The binder covers a surface made of a strand edge, one face of a helix and the loop that follows it, with hydrophobic side chains lying between them. This surface belongs to a pterin-binding domain-containing protein, and the binder is an 86-residue minibinder. Nothing here has been assayed; every structure and every effect on binding is a model's prediction.

Target sequence: MEQTKRLLMTFKTTDNKKVSLSVDNPREDITESEIKDAMDLVVSKNIFAPNGADIISVVEAKVVVTDTTSYDLEL

Starting binder: SEEEEVLSPEEMLRQSYRKAKRRLIELKREAGGEVDESVEIEDVSDKDVAEAFDILIKEEPSPAFRQIMRQLKEAFKMLYGFSPSQ

Structure prediction before any mutation:
């Protein structure tokens, strides 16, 4: 069984759409406060313009866990 | 209606490439790094971009932000094939 974790950080852009940045393997002890601070920096550094629209505000964040179970089929 | 897209670091950078290069260089300059201001965005070297990422990672005390920047630097390297800083 394989488990993966992704941090999804959702922002709002100038065209009033939501865009999420997915980051692999967040620290297991990462806190809400740390996530919010990082998202605020993403906004203030103003590096990105997904689909041509600047990121202007923070919306939400979530950790997505995916469990994969592989079955060896012998036919 | 509002749409939501989930972007990897690679896809975020691909959609933001020229802006990201410009902003990273501006941030390097603000941090006191050496930047040739006469260079067009298209002519900014991958080395200069890599150095800008390194400055941001070193400057910011937020470990979560540094993790984001490291993954973005790796995505930039994969997309555009630059060498590590020398």

The binder's short strand pairs with target Lys18, Ser20 and Ser22. Its first helix follows the target loop around Ile47 and Phe48, while its third helix meets the target helix from Glu34 to Lys45. Each mutant is made from the running best, initially this starting design.

## Mutant 1

V6L, Q15N, S16M and A64Y likely make a far poorer binder than the running best. The original residues touch target Ser20, Pro50, Phe48 and Glu34, respectively. The mutant cannot be placed reliably on the target, so its contacts offer no explanation, and it is set aside.

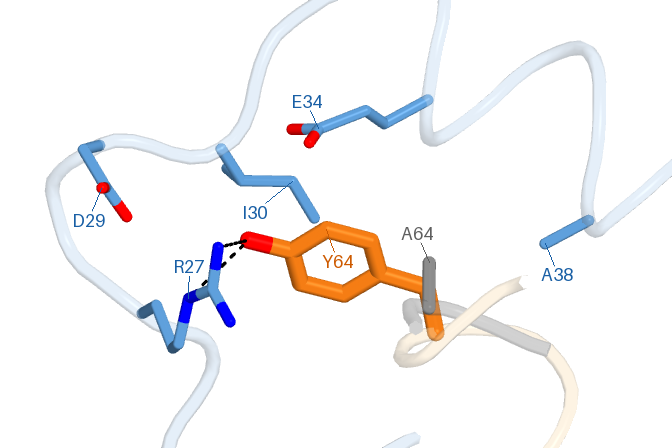
A64Y beside target Ile30, Glu34 and Ala38, with the old side chain gray, the new one orange and target residues blue. The close-ups each come from a single predicted structure, whose polar contacts are dashed; only those that persist from model to model count as bonds in the text.

## Mutant 2

For binding, V6D, E60D, I68V and L72R together are predicted to be highly detrimental. No dependable complex emerges. Binder Ile68 originally rests on target Met9 and Val23, and binder Leu72 on target Phe48, so shortening one and charging the other plausibly spoils a hydrophobic patch.

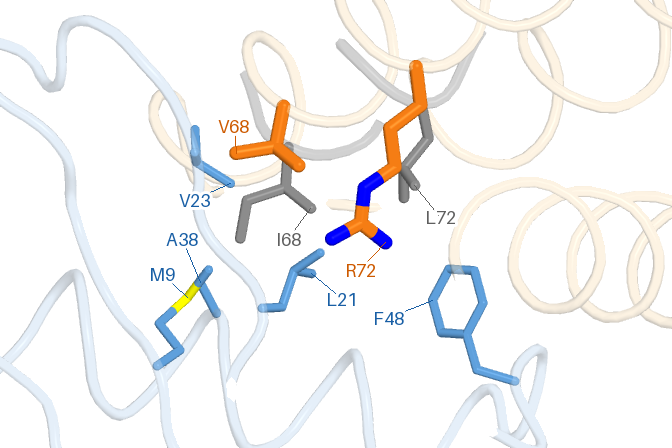
I68V and L72R, laid onto the earlier pose, near target Met9, Val23 and Phe48.

## Mutant 3

The computed effect of E5Y with F65E is unfavorable. Binder Phe65 lies across target Ala38, Leu41, Val42 and Lys45, whereas glutamate reaches only target Asp37, another acid. The salt bridge from binder Glu60 to target Lys45 also disappears. These losses probably outweigh binder Tyr5's new contact with target Val19.

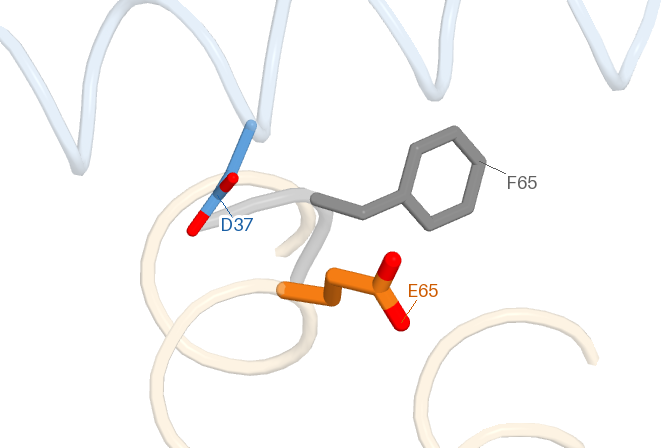
F65E beside target Asp37, with the old binder laid onto the new pose.

## Mutant 4

After Q15M and P63D, predicted binding deteriorates. Methionine still touches target Pro50 but lacks the amide with which binder Gln15 hydrogen-bonds to the backbone of target Asn51. Binder Asp63 gains a salt bridge to target Arg27, apparently too little to compensate.

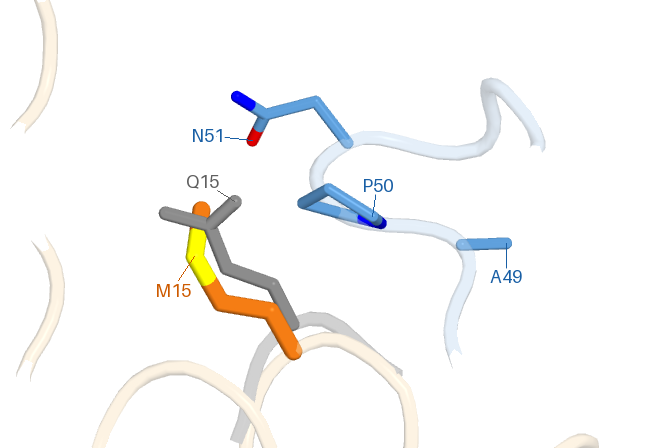
Q15M beside target Ala49, Pro50 and Asn51.

## Mutant 5

Carrying E5K, L24E and I68Q, the binder is expected to bind far worse than the running best. Its placement is uncertain. Binder Leu24 originally covers target Ile47, and binder Ile68 covers target Met9 and Val23, so making both polar is a plausible cause.

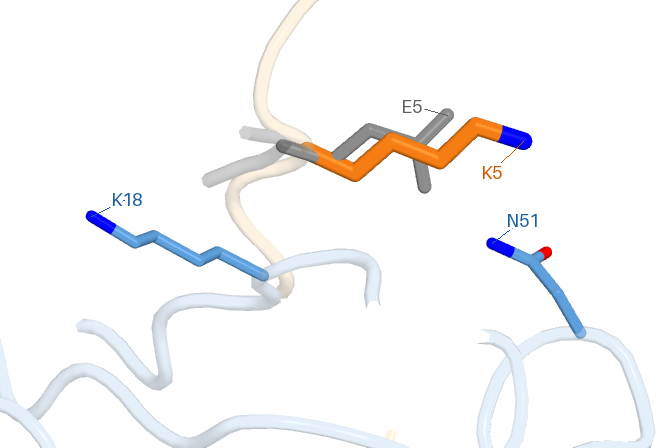
E5K with target Lys18 and Asn51.

## Mutant 6

Swapping in K19R, R23T and E60W is predicted to leave a much weaker binder. Binder Lys19 runs along target residues 46 to 49; arginine keeps its salt bridge to target Asp54 but loses its hydrogen bonds to the loop and most of its packing. Binder Thr23 no longer reaches the backbone of target Lys45, and Trp60 cannot pair with that lysine's charge. The loop's polar network seems to need particular side-chain shapes.

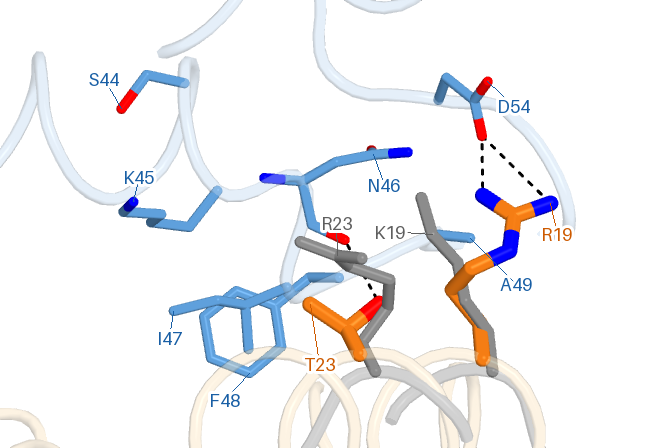
K19R and R23T along target Lys45, Asn46, Ile47, Ala49 and Asp54.

## Mutant 7

L7A with A64V likely gives a poorer binder than the running best. On the binder's strand, alanine retains the backbone pairing but loses leucine's contact with target Val19. Binder Val64 adds contacts with target Ile30 and Ala38, so the strand's lost packing is the more probable cost.

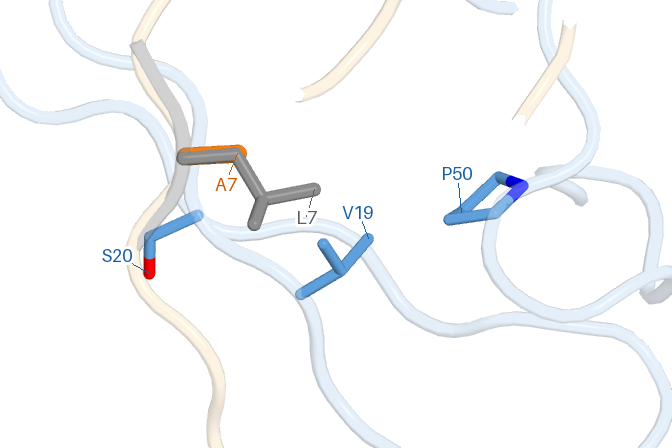
L7A near target Val19, Ser20 and Pro50.

## Mutant 8

S8W, M12W, S16W and S62F are, as modelled, severely detrimental to binding. The mutant finds no trustworthy placement. Binder Met12 and Ser16 originally sit against the target loop around Phe48, while the other two serines only graze the target. Four large rings may simply crowd the interface.

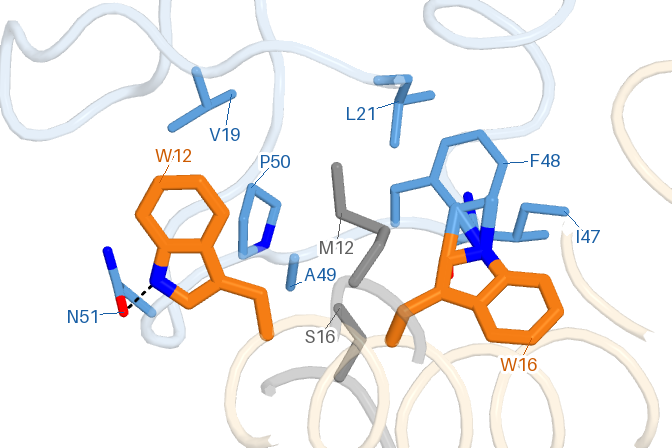
M12W and S16W with target Leu21, Phe48, Ala49 and Pro50.

## Mutant 9

The predicted effect of S8T, M12Q and S16E is strongly unfavorable. Binder Gln12 gives up methionine's packing against target Leu21, Phe48 and Pro50. Binder Glu16 leaves target Phe48 and Ala49 for a hydrogen bond to the Asn51 backbone. Long polar side chains appear poorly suited to this hydrophobic spot.

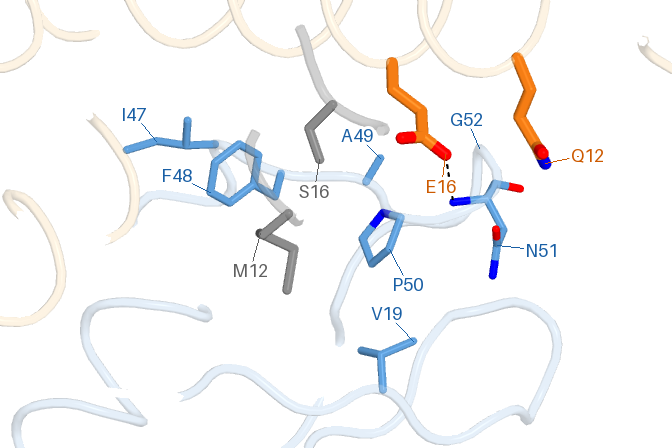
S16E and M12Q near target Phe48, Ala49, Pro50 and Asn51.

## Mutant 10

With M12W, R23Q and I68R, modelled binding deteriorates sharply. The binder shifts, and its Trp12 newly reaches target Phe11, Val42 and Ile55. Meanwhile binder Gln23 loses arginine's hydrogen bonds to the target backbone, and Arg68 leaves target Met9 and Val23 for Phe48. Broader contact at one position need not improve the whole. The starting design remains the running best.

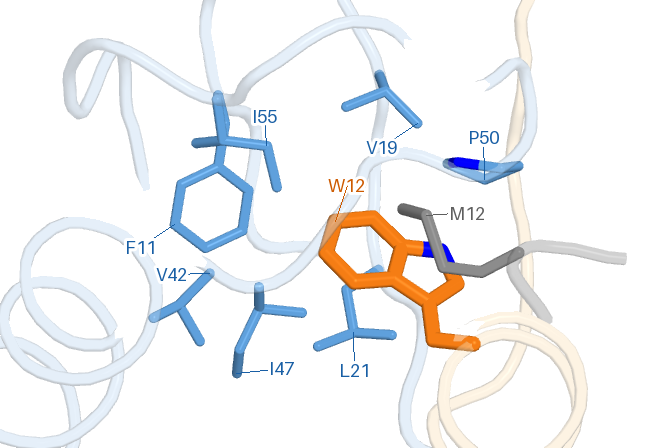
M12W among target Phe11, Leu21, Val42, Pro50 and Ile55.

## Mutant 11

Carrying E2K and A64L, the binder is predicted to bind like the running best. Binder Ala64 touches target Glu34, whereas leucine reaches a hydrophobic patch of target Leu7, Ile30, Ile35 and Ala38. Binder Gln71 loses packing on target Val23 and Asp24, perhaps offsetting this, and position 2 has little contact either way. Neither mutation is kept.

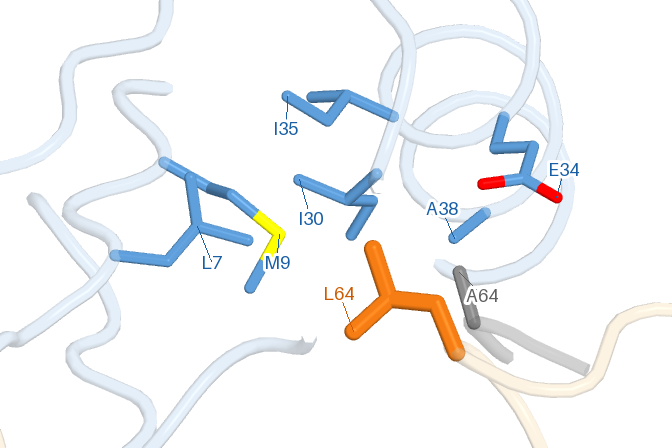
A64L among target Leu7, Ile30, Ile35 and Ala38.

## Mutant 12

Swapping in E4F, P9F and A64L is expected to leave a stronger binder. Binder Leu64 again occupies the hydrophobic patch, and Phe9 settles against target Leu21 and Val23, where proline made little contact. Binder Phe4 rests on target Thr10, giving up glutamate's hydrogen bonds but also removing a negative charge near target Glu60. Since A64L brought no gain alongside E2K, one or both phenylalanines probably contribute. All three mutations are carried forward.

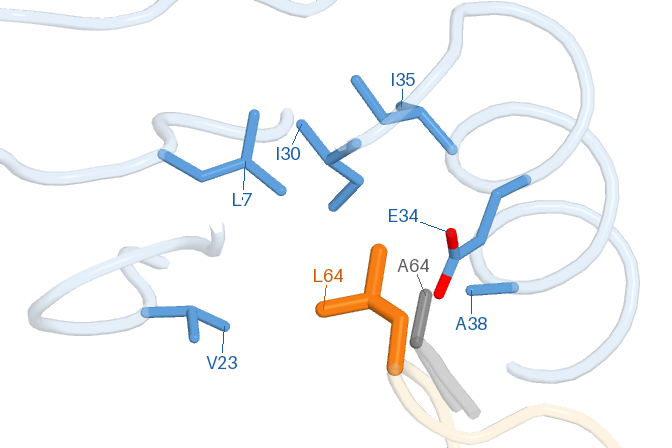
A64L with target Leu7, Val23, Ile30, Ile35 and Ala38.

## Mutant 13

F4S, L27W, L64F and F65E likely yield a far poorer binder than the running best. Binder Trp27 and Phe64 keep their predecessors' partners, and Ser4 moves from target Thr10 to Lys18. Binder Glu65 loses target Val42 and Lys45 and again approaches Asp37, making it the leading suspect.

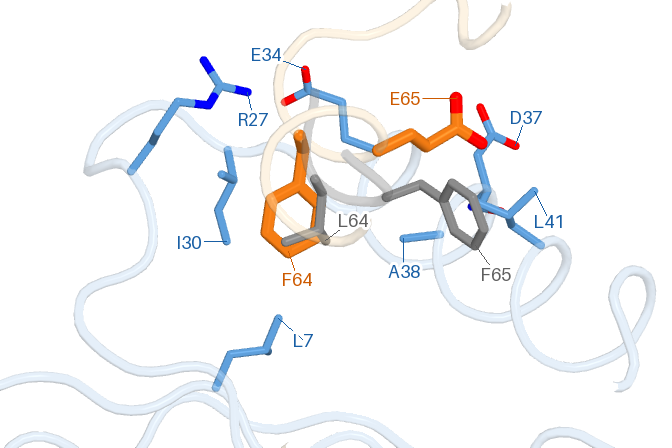
L64F and F65E near target Ile30, Glu34, Asp37, Ala38 and Leu41.

## Mutant 14

For predicted binding, F9P, L64A and Q67L together are neutral. The two reversions surrender most of their packing, and binder Leu67 trades glutamine's contacts with target Val23 and Asp24 for Pro26. Backbone hydrogen bonds to target Ser22 and Ile47 return, possibly compensating. Binder Phe9 and Leu64 thus look dispensable in this combination, but the running best is unchanged.

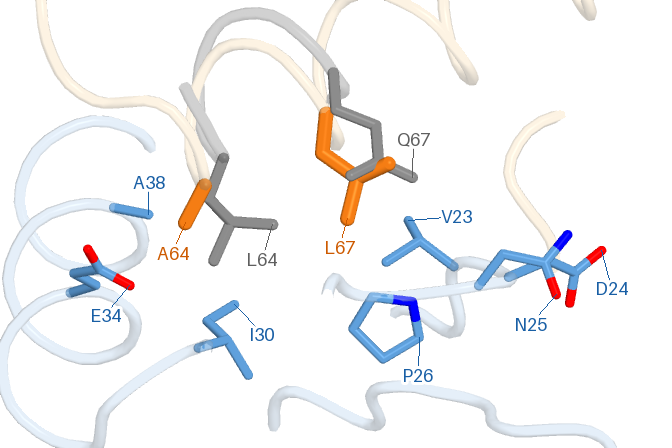
L64A and Q67L near target Asp24, Pro26, Ile30 and Ala38.

## Mutant 15

The modelled effect of F4I, E5D, L27R and F65Y is unfavorable. Binder Arg27 gains a hydrogen bond to the backbone of target Lys45 but loses leucine's contact with target Ile47. Binder Tyr65 keeps phenylalanine's partners, though its hydroxyl may be awkward there. On the strand, Ile4 and Asp5 both engage target Lys18. The contacts single out no cause.

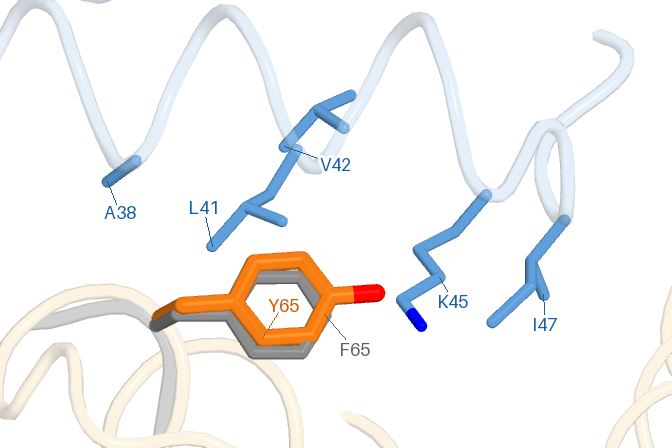
F65Y against target Ala38, Leu41, Val42 and Lys45.

## Mutant 16

After E5K, Q67L, L72F and P84S, predicted binding improves. Binder Lys5 keeps the backbone pairing with target Ser20, and Leu67 stays on target Val23 while losing the hydrogen bond to Asp24. Binder Phe72 still meets target Phe48, now joined by binder Met69, and binder Leu56 gains contact with target Lys45. Position 84 has no lasting contact before or after. Better hydrophobic packing may help, though these modest changes explain little. All four mutations enter the running best.

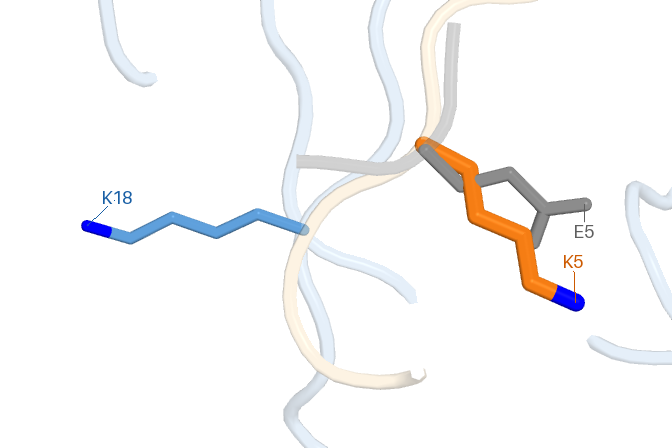
E5K beside target Lys18.

## Mutant 17

Carrying E3Y and F65I, the binder is computed to bind far worse than the running best. Binder Tyr3 gains contacts with target Lys17 and Lys18. Binder Ile65, however, keeps only target Ala38 and Leu41, and binder Leu56 and Glu60 stop packing against target Lys45. Hydrophobicity alone seems insufficient at position 65 without the ring's reach.

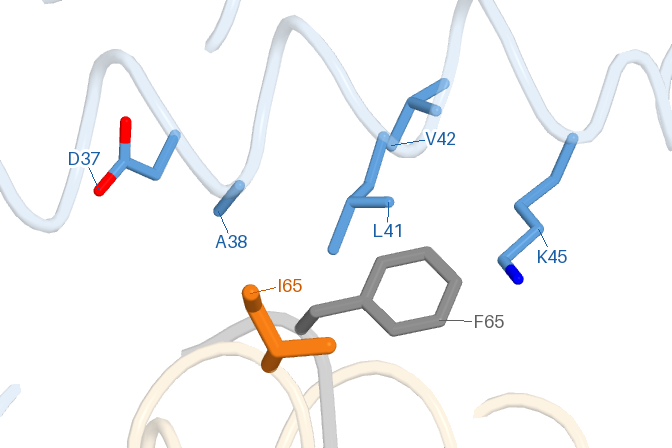
F65I with target Ala38, Leu41, Val42 and Lys45.

## Mutant 18

Swapping in F9P and F72I is predicted to leave a stronger binder. Proline gives up phenylalanine's packing on target Leu21 and Val23, while binder Ile72 stays on target Phe48. Binder Ile68 and Gln71 regain target Val23 as Leu67 leaves it, and binder Ala20 recovers its backbone hydrogen bond to target Ile47. Smaller side chains may let the helices seat better. Both mutations are kept.

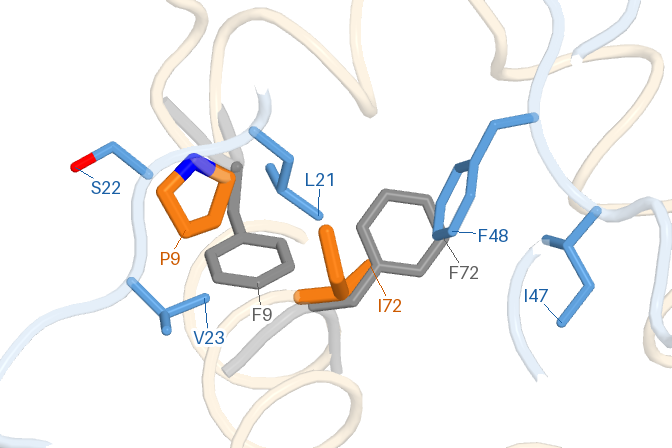
F9P and F72I near target Leu21, Val23 and Phe48.

## What the target wants

Mutant 18 is the overall best and is predicted to bind far better than the starting design. It carries E4F, E5K, A64L, Q67L, L72I and P84S.

Final binder: SEEFKVLSPEEMLRQSYRKAKRRLIELKREAGGEVDESVEIEDVSDKDVAEAFDILIKEEPSPLFRLIMRQIKEAFKMLYGFSSSQ

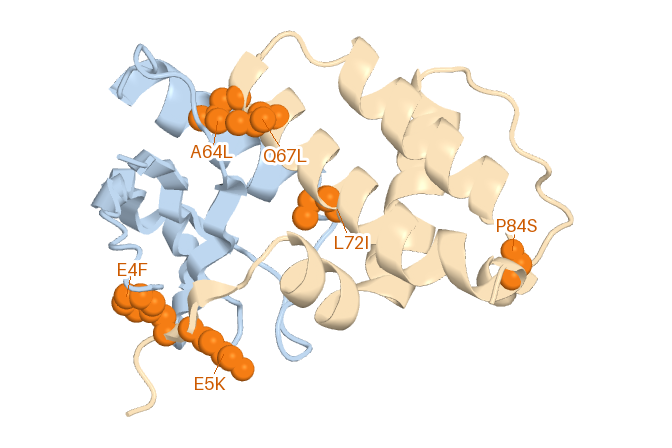
The final complex, with the target pale blue, the binder pale orange and side chains that differ from the start as orange spheres.

Every mutant combines mutations, so preferences at single positions are inferences. The predictions favor a binder strand paired with target Ser20 and Ser22, with binder Leu7 covering target Val19 and perhaps phenylalanine in place of an acid at position 4. Along the target loop they favor the binder's original first helix: hydrophobic Met12 and Leu27, a small Ser16, and Gln15, Lys19 and Arg23 donating hydrogen bonds to the target backbone. Binder Lys19 and Glu60 supply opposite charges for target Asp54 and Lys45.

On the binder's third helix, they favor Phe65 across the target helix, Ile68 on target Met9 and Val23, and a hydrophobic residue at 72 against target Phe48. Binder Leu64 fits a neighboring patch but appears optional. The predictions argue against an acid or a shorter side chain at 65, polar or charged residues at 12, 68 and 72, and added bulk at 12 and 16.